# Reading antibody changes against an ArnR1-like winged helix domain

A lysine in a loop of the target reaches in among residues from both chains of an antibody Fv. The target is an ArnR1-like winged helix-turn-helix domain-containing protein from Candidatus Lokiarchaeota. All structures and outcomes here are computed, and none is measured.

Target: MSYFFKLYRKKGVNETLDVLNNYKGKACKQSEFFQNLKDRESYLNSFFRVKDELLKYKLIAYRLDNDNEKVIYITEKGLELYNKIQEIEKIITEELSAK

Starting design: VH: DVQLQESGPSLVKPSQTLSLTCSVTGDSITNGNWSWIRKFPGNRLEYMGFVFPSGKAYYNPSLKSRISITRDTSKNQYYLDLNSVTTEDTATYYCANGAGDYWGQGTLVTVSA VL: DIVLTQSPATLSVTPGNSVSLSCRASQSVRKNLHWYQQKSHESPRLLIKYASTLESGIPSRFSGSGSGTDFTLSINSVETEDFGMYFCQQDYQTPYTFGGGTKLEIK

The predicted pose of the binder on its target:
């Protein structure tokens, strides 16, 4: 099984990148990130299951802000992957929106 | 308090490279994404690209063969290089943070013979 | 590329009246739609983020609504300092794009 399928079959992978893409600057405080995941029907456990893999493949990263709070952000590699997935999704759904 | 300031030449000849500097105070350029945006005559805005915390850049595909965005973290500065300019590159160039809540004042660059 | 179409191109209003500015995306940007104001000789100023969230320090007479493809910026009781250009901007999908702008001018 390809690295892509091993990774993306896990529910939290796409949801994490999708949530981060919805923030300006592609980053947010971890507390805000957790709240957003909770608002999306309890995806928090799904994130913790994939967090180490997302970090290992450098698709997300952490930094500290000026107040020493953790900020989670989508990396250049993560954004590239996310955009390519949107391109694939557009190909798959193109016939549905042809009207 | 975050401040951004563009600097560089105001006049560039066709076929040359346009080079601009954004100097940042009040935040580190390793904190988040940092962007270049330009406004053409006639009020059309174009998002040119941005640099990630890693130092790698995203470029608008319309500019990919001509654009380079780099940085120097020791000076807390990031740079725009736009190669092979034409009169169509005449615009006001802005630097801004990725969230878009801090912008430089803008610098008008005219491309003419 | 996601095209943002703003209408009207120019909107003339008497101070004290209310207005709505439209931004329509060529495909869904969900809530990744932001509004900027730019007055003459100034840099753009972020007004509304995420379609409807008012940026800190922006007067409450500004509001935003919409999701997907159709978005509205509303200004309740326009003040003289509100005249200038208004741009919508999407950051849902690269390349990030701006609308063509709406000029708000005194009637």
């Amino acid at each position: 099984m390809s690295y892509f399928f091993k990774l993306y079959r896990k529910k939290g992978v796409n949801e994490t990148l999708d949530v981060l893409n919805n923030y300006k600057g592609k980053a947010c405080k971890q507390s805000e990130f957790f709240q957003n995941l909770k608002d999306r029907e309890s995806y928090l456990n799904s994130f913790f299951r994939v967090k180490d893999e997302l970090l290992k493949y450098k698709l997300i990263a952490y930094r500290l802000d000026n107040d020493n709070e953790k900020v989670i952000y989508i990396t250049e590699k993560g954004l590239e992957l996310y955009n390519k997935i949107q391109e694939i999704e557009k190909i798959i759904t193109e016939e549905l929106s042809a009207k | 308090d975050v401040q951004l300031q563009e600097s560089g030449p105001s006049l560039v000849k066709p076929s040359q490279t346009l080079s601009l500097t954004c100097s940042v105070t009040g935040d580190s350029i390793t904190n988040g994404n940092w962007s270049w945006i330009r406004k053409f005559p006639g009020n059309r805005l174009e998002y040119m690209g941005f640099v990630f915390p890693s130092g790698k850049a995203y470029y608008n595909p319309s500019l990919k063969s001509r654009i380079s965005i780099t940085r120097d973290t020791s000076k807390n500065q990031y740079y725009l290089d736009l190669n092979s300019v034409t009169t169509e590159d005449t615009a006001t160039y802005y630097c801004a943070n990725g969230a878009g809540d801090y912008w430089g004042q803008g610098t008008l660059v005219t491309v003419s013979a | 590329d996601i095209v943002l179409t703003q209408s009207p191109a120019t909107l003339s209003v008497t101070p004290g009246n209310s207005v709505s500015l439209s931004c329509r995306a060529s495909q869904s940007v969900r809530k990744n739609l932001h509004w900027y104001q730019q007055k003459s000789h100034e840099s753009p100023r972020l007004l509304i983020k995420y379609a409807s969230t008012l940026e800190s320090g922006i007067p409450s007479r500004f509001s935003g609504s919409g999701s997907g493809t159709d978005f509205t910026l509303s200004i309740n009781s326009v003040e003289t300092e509100d005249f200038g250009m208004y741009f919508c901007q999407q950051d849902y999908q690269t390349p990030y794009t701006f609308g063509g702008g709406t000029k708000l001018e005194i009637k």

HC and LC mark the antibody's heavy and light chain residues, numbered sequentially along each chain. Residues without a prefix belong to the target, where that lysine is K24. Each candidate is built on the current lead, initially the starting design, and compared with it.

## Candidate 1

LC Y50, in CDR-L2, rests against Y23 and K24 and hydrogen-bonds to the K24 backbone. Is LC Y50->W a good idea or a bad idea for binding?

Prediction: Neither. Binding holds steady, and the lead stays. The tryptophan lies against N22 and Y23 and bonds to the N22 backbone, perhaps offsetting lost contacts with K24 and, elsewhere, E76.

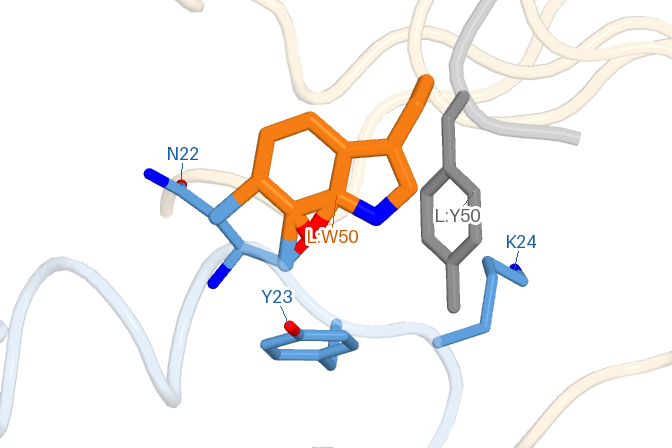
LC Y50->W beside N22, Y23 and K24, with the old side chain gray, the new one orange and the target blue. Throughout, dashed lines are the polar contacts of just the one model drawn; the description keeps to bonds found in a majority of the models.

## Candidate 2

HC N31, in CDR-H1, grazes R63, L64 and N66. LC N32, in CDR-L1, bonds to the N21 backbone and leans on N22. Does HC N31->I + LC N32->R bind more tightly or more loosely?

Prediction: Far more loosely, with no reliable pose. Arginine may be too long and positive beside this lysine-rich loop, but either change could be responsible.

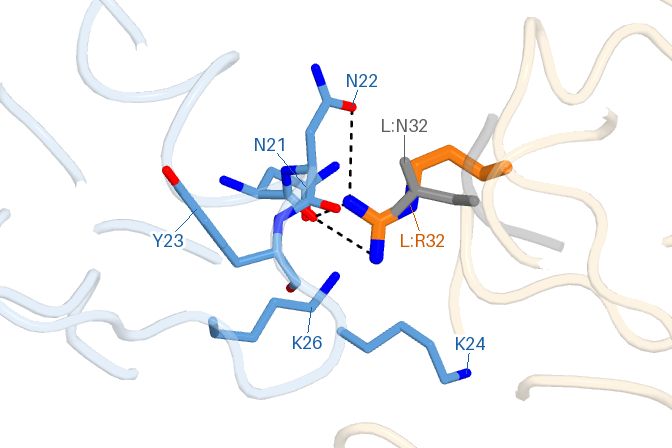
LC N32->R near N21, N22, K24 and K26.

## Candidate 3

HC N33, in CDR-H1, only brushes G25 and K26. Is HC N33->Y going to bind worse?

Prediction: Yes, far worse. No dependable pose emerges, so contacts cannot explain the loss, though a large ring may be hard to accommodate here.

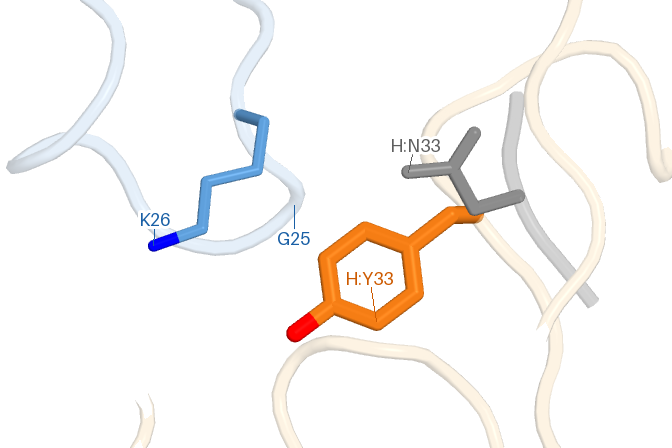
HC N33->Y beside G25 and K26.

## Candidate 4

HC F52, in CDR-H2, lies across T75, E76 and L79. Does HC F52->N compromise binding?

Prediction: Yes, severely, and the pose becomes uncertain. A small polar amide probably cannot replace the ring's nonpolar cover over this patch.

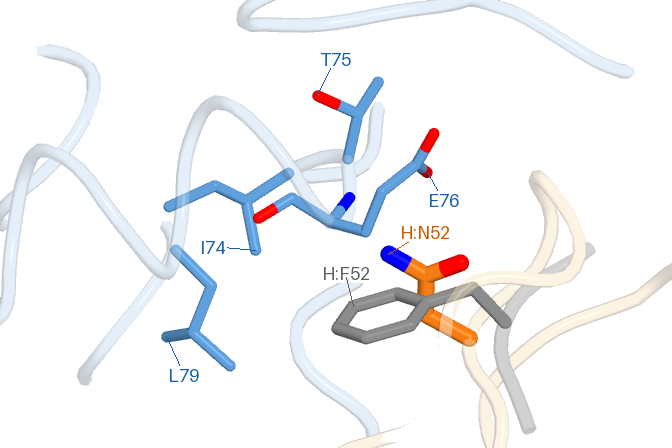
HC F52->N laid onto the lead's pose, near T75, E76 and L79.

## Candidate 5

LC Y92, in CDR-L3, bonds to N21 through its own backbone. Does LC Y92->F reduce binding?

Prediction: No, it increases it, and this becomes the current lead. Phenylalanine keeps the backbone bond and settles against Q86, while LC T94 gains packing with N83 and LC N32 loses it with N22. The hydroxyl may have hindered the fit against the helix.

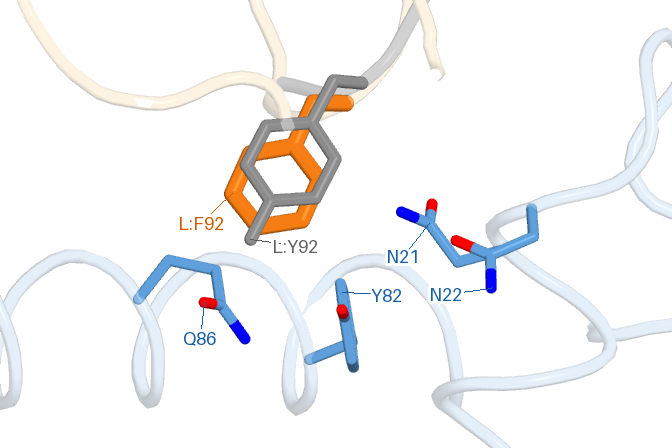
LC Y92->F with N21, Y82 and Q86.

## Candidate 6

HC G32, in CDR-H1, skims R63. LC D91, in CDR-L3, holds K26 by a salt bridge, packing and a backbone hydrogen bond. Does HC G32->S + LC D91->E strengthen the hold on the target?

Prediction: No, it gets much weaker. The serine still skims R63, and HC N31 gains a bond there. The longer acid moves its salt bridge to K24, while HC A99 loses its grip on that lysine. This rearrangement may be the cost, though neither change is tested alone.

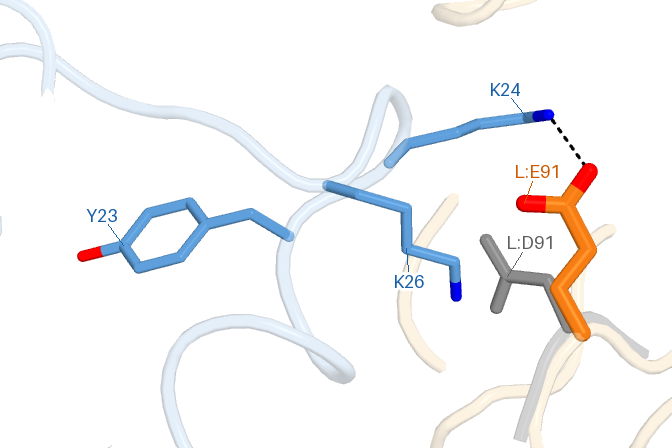
LC D91->E with Y23, K24 and K26.

## Candidate 7

HC P53, in CDR-H2, sits against Y73, and LC Y96, in CDR-L3, against K26. Is HC P53->I + LC Y96->F a good idea or a bad one?

Prediction: A bad one. Binding drops sharply, leaving no trustworthy pose. Losing proline's rigidity or tyrosine's hydroxyl could each matter.

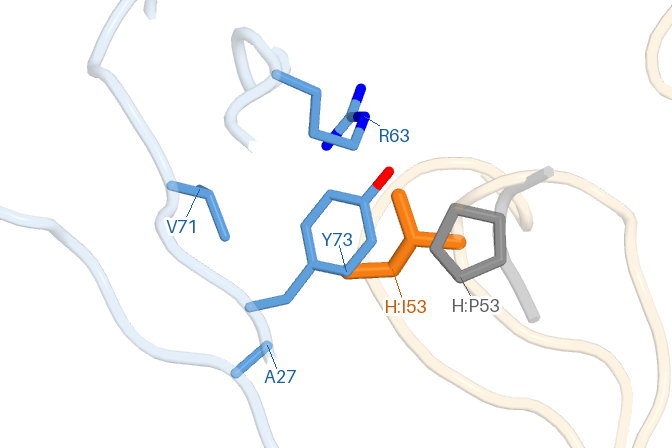
HC P53->I near R63, V71 and Y73.

## Candidate 8

In the current lead, HC N31 hydrogen-bonds to N66. Does HC N31->D bind more tightly or more loosely?

Prediction: More loosely. The aspartate gives up N66 to lie against R63 and form a salt bridge. Charged groups pay to shed water, so the new pairing may be worth less than the neutral bond it replaces.

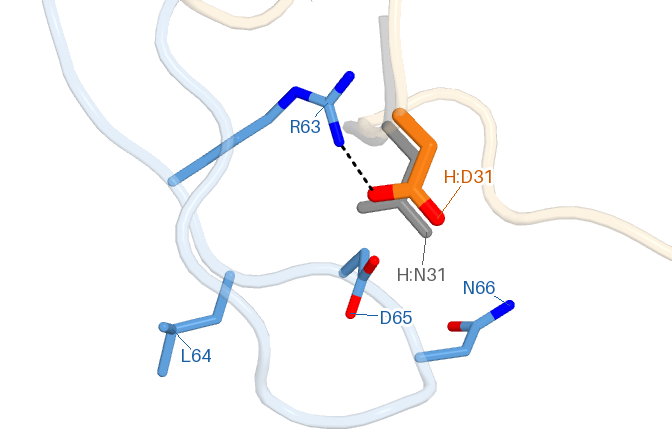
HC N31->D beside R63, D65 and N66.

## Candidate 9

HC G98, in CDR-H3, lightly meets G25. LC T94, in CDR-L3, nestles against N83, bonding through both side chain and backbone. Will HC G98->K + LC T94->P bind worse?

Prediction: Yes, much worse, without a settled pose. Proline cannot donate hydrogen bonds, and lysine brings bulk and positive charge toward a positive loop. Either could explain it.

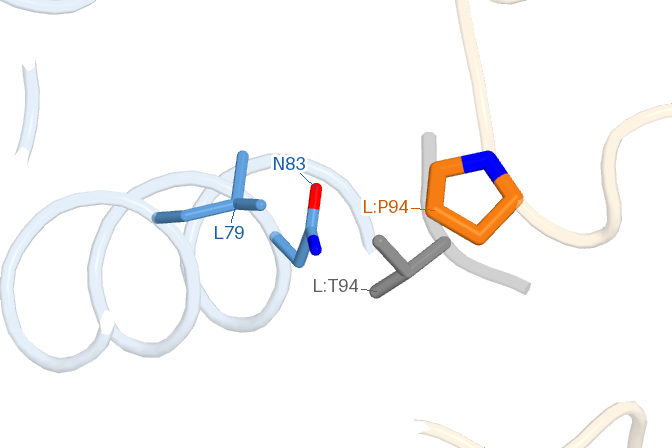
LC T94->P near L79 and N83.

## Candidate 10

LC Q93, in CDR-L3, makes only glancing contact with N83, Q86 and E87. Does LC Q93->L compromise binding?

Prediction: No, it is an improvement and becomes the current lead. Leucine packs against N83 and Q86, although LC T94 loses its packing with N83. LC R30 gains hydrogen bonds to Y82 and Q86, and LC F92 reaches Y82. Even polar helix residues offer carbon surface, which leucine probably covers better.

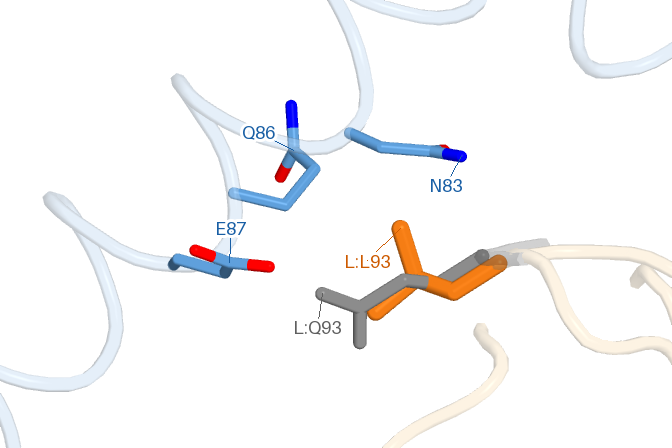
LC Q93->L with N83, Q86 and E87.

## Candidate 11

LC F92 bonds to N21 through its backbone and rests on Y82 and Q86, while LC Y96 flanks K26. Does LC F92->L + LC Y96->S reduce binding?

Prediction: Yes, greatly, and no convincing pose remains. Removing both rings may leave CDR-L3 poorly filled out, but their separate roles are unresolved.

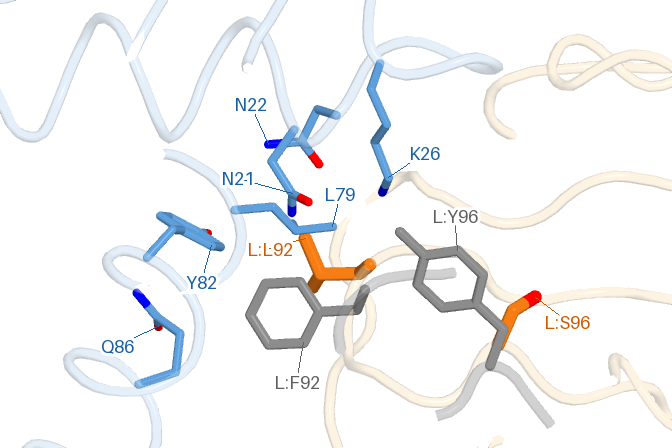
LC F92->L + LC Y96->S near N21, K26, Y82 and Q86.

## Candidate 12

HC I29, in CDR-H1, has no lasting target contact, and HC G100, in CDR-H3, just grazes K24. Does HC I29->V + HC G100->L strengthen the hold?

Prediction: Yes, it does, and both changes enter the current lead. Valine stays clear of the target and leucine still only grazes K24, so the contacts do not explain the gain. Steadier antibody loops are one possibility, and neither change can be credited alone.

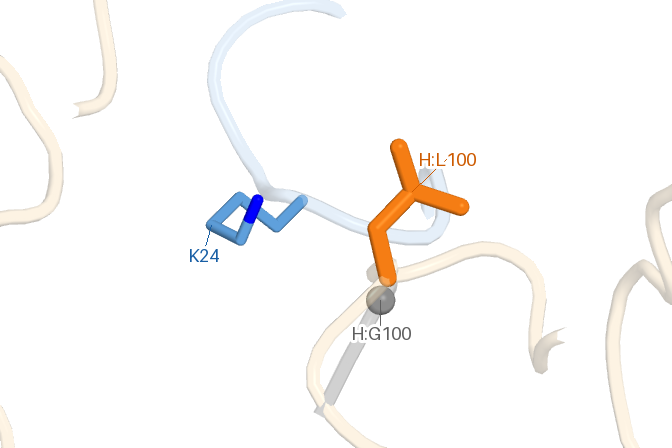
HC G100->L beside K24.

## Candidate 13

HC N33 brushes G25 and K26, and LC L93 covers N83 and Q86. How about HC N33->Y + LC L93->S: good or bad for binding?

Prediction: Bad, with a steep drop. The tyrosine presses on G25 and K26 and bonds to the I74 backbone. The serine hardly reaches N83, and LC R30 loses its bond to Y82. Since this tyrosine also fares badly alone, both changes may contribute.

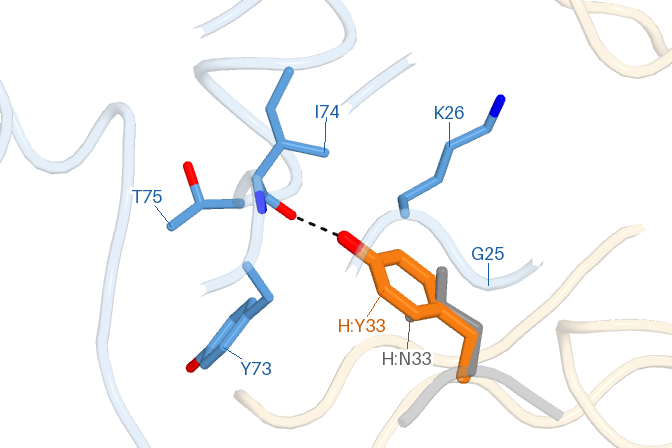
HC N33->Y with G25, K26 and I74.

## Candidate 14

LC F92 has its backbone bond to N21 and its ring against Y82 and Q86. Does LC F92->H bind more tightly or more loosely?

Prediction: Neither; it binds about as well, and the lead stays. Histidine keeps the backbone bond but loses the packing, while HC K56 gains a salt bridge with E76. Either that compensates or the packing is not essential.

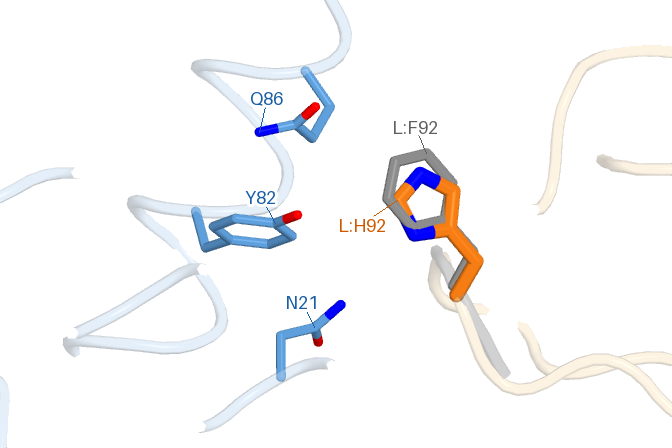
LC F92->H with N21, Y82 and Q86.

## Candidate 15

LC Y50 still lies against Y23 and K24, bonding to the K24 backbone. Is LC Y50->T going to bind worse?

Prediction: No, about equally, so the lead is unchanged. Threonine makes no lasting contact, and LC D91 gains packing with K26. With tryptophan also tolerated, this position seems to contribute less than its contacts suggest.

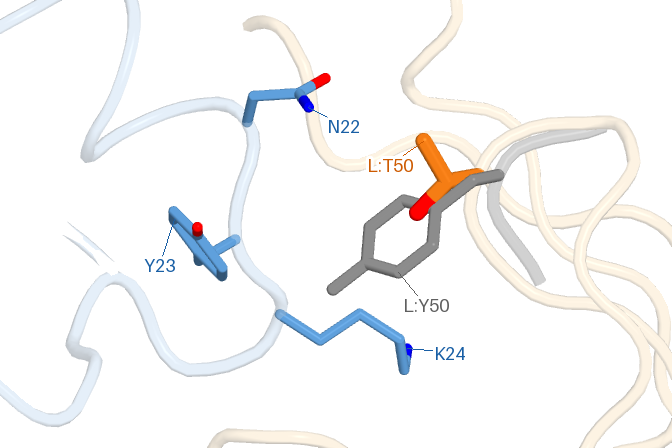
LC Y50->T near N22, Y23 and K24.

## Candidate 16

HC D27, in CDR-H1, skims N66, and LC H34, in CDR-L1, sits against K24. Does HC D27->Y + LC H34->E compromise binding?

Prediction: Yes, it does. The tyrosine rests on N66, and the glutamate adds a salt bridge to K24, but LC Y50 shifts from Y23 and K24 to N22. Burying an acid may cost more than the bridge returns, though the tyrosine could also be responsible.

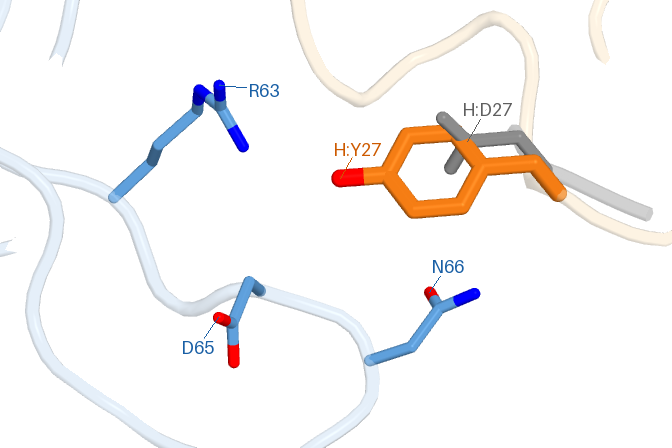
HC D27->Y near R63, D65 and N66.

## Candidate 17

HC F52 still spans T75, E76 and L79. Does HC F52->Y reduce binding?

Prediction: Yes, it reduces it. Tyrosine keeps T75 and E76 but loses L79. Together with the asparagine result, this suggests that the patch prefers a wholly nonpolar ring.

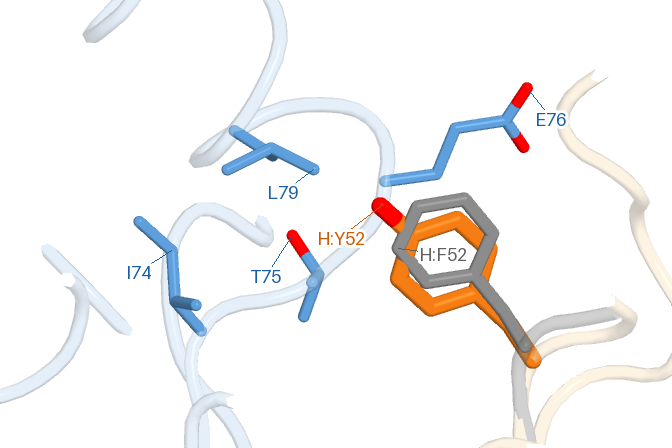
HC F52->Y with T75, E76 and L79.

## What does this target want from a binder?

The best design is candidate 12, carrying HC I29->V + HC G100->L + LC Y92->F + LC Q93->L. It is predicted to bind far better than the starting design, with a confidently modelled interface.

Final design: VH: DVQLQESGPSLVKPSQTLSLTCSVTGDSVTNGNWSWIRKFPGNRLEYMGFVFPSGKAYYNPSLKSRISITRDTSKNQYYLDLNSVTTEDTATYYCANGALDYWGQGTLVTVSA VL: DIVLTQSPATLSVTPGNSVSLSCRASQSVRKNLHWYQQKSHESPRLLIKYASTLESGIPSRFSGSGSGTDFTLSINSVETEDFGMYFCQQDFLTPYTFGGGTKLEIK

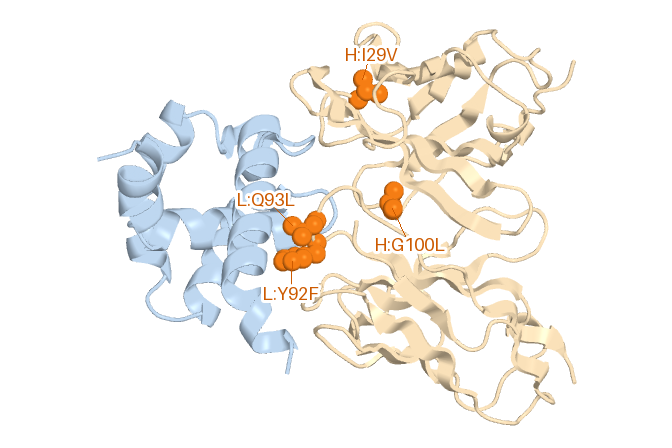
The final complex, with the target pale blue, the binder pale orange and the changed side chains as orange spheres.

The predictions favor keeping the K24 to K26 loop enclosed. HC A99, LC H34 and framework residues LC Y36 and LC K49 surround K24, while LC D91 and LC Y96 meet K26. Nearby, LC N32 bonds to the N21 backbone and LC R30 pairs with D18.

Along the helix from E76 to Q86, they favor nonpolar cover: phenylalanine at HC 52, leucine at LC 93, and phenylalanine or the more polar histidine at LC 92, with LC T94 hydrogen-bonding to N83. HC 31 does better as asparagine than as aspartate, and LC 50 accepts large or small side chains. HC V29 and HC L100 are supported only as a pair.

The predictions disfavor polar groups at HC 52 and tyrosine at HC 33. They also caution against chasing salt bridges, since every candidate that introduces an acid gains a new one yet is expected to bind more weakly.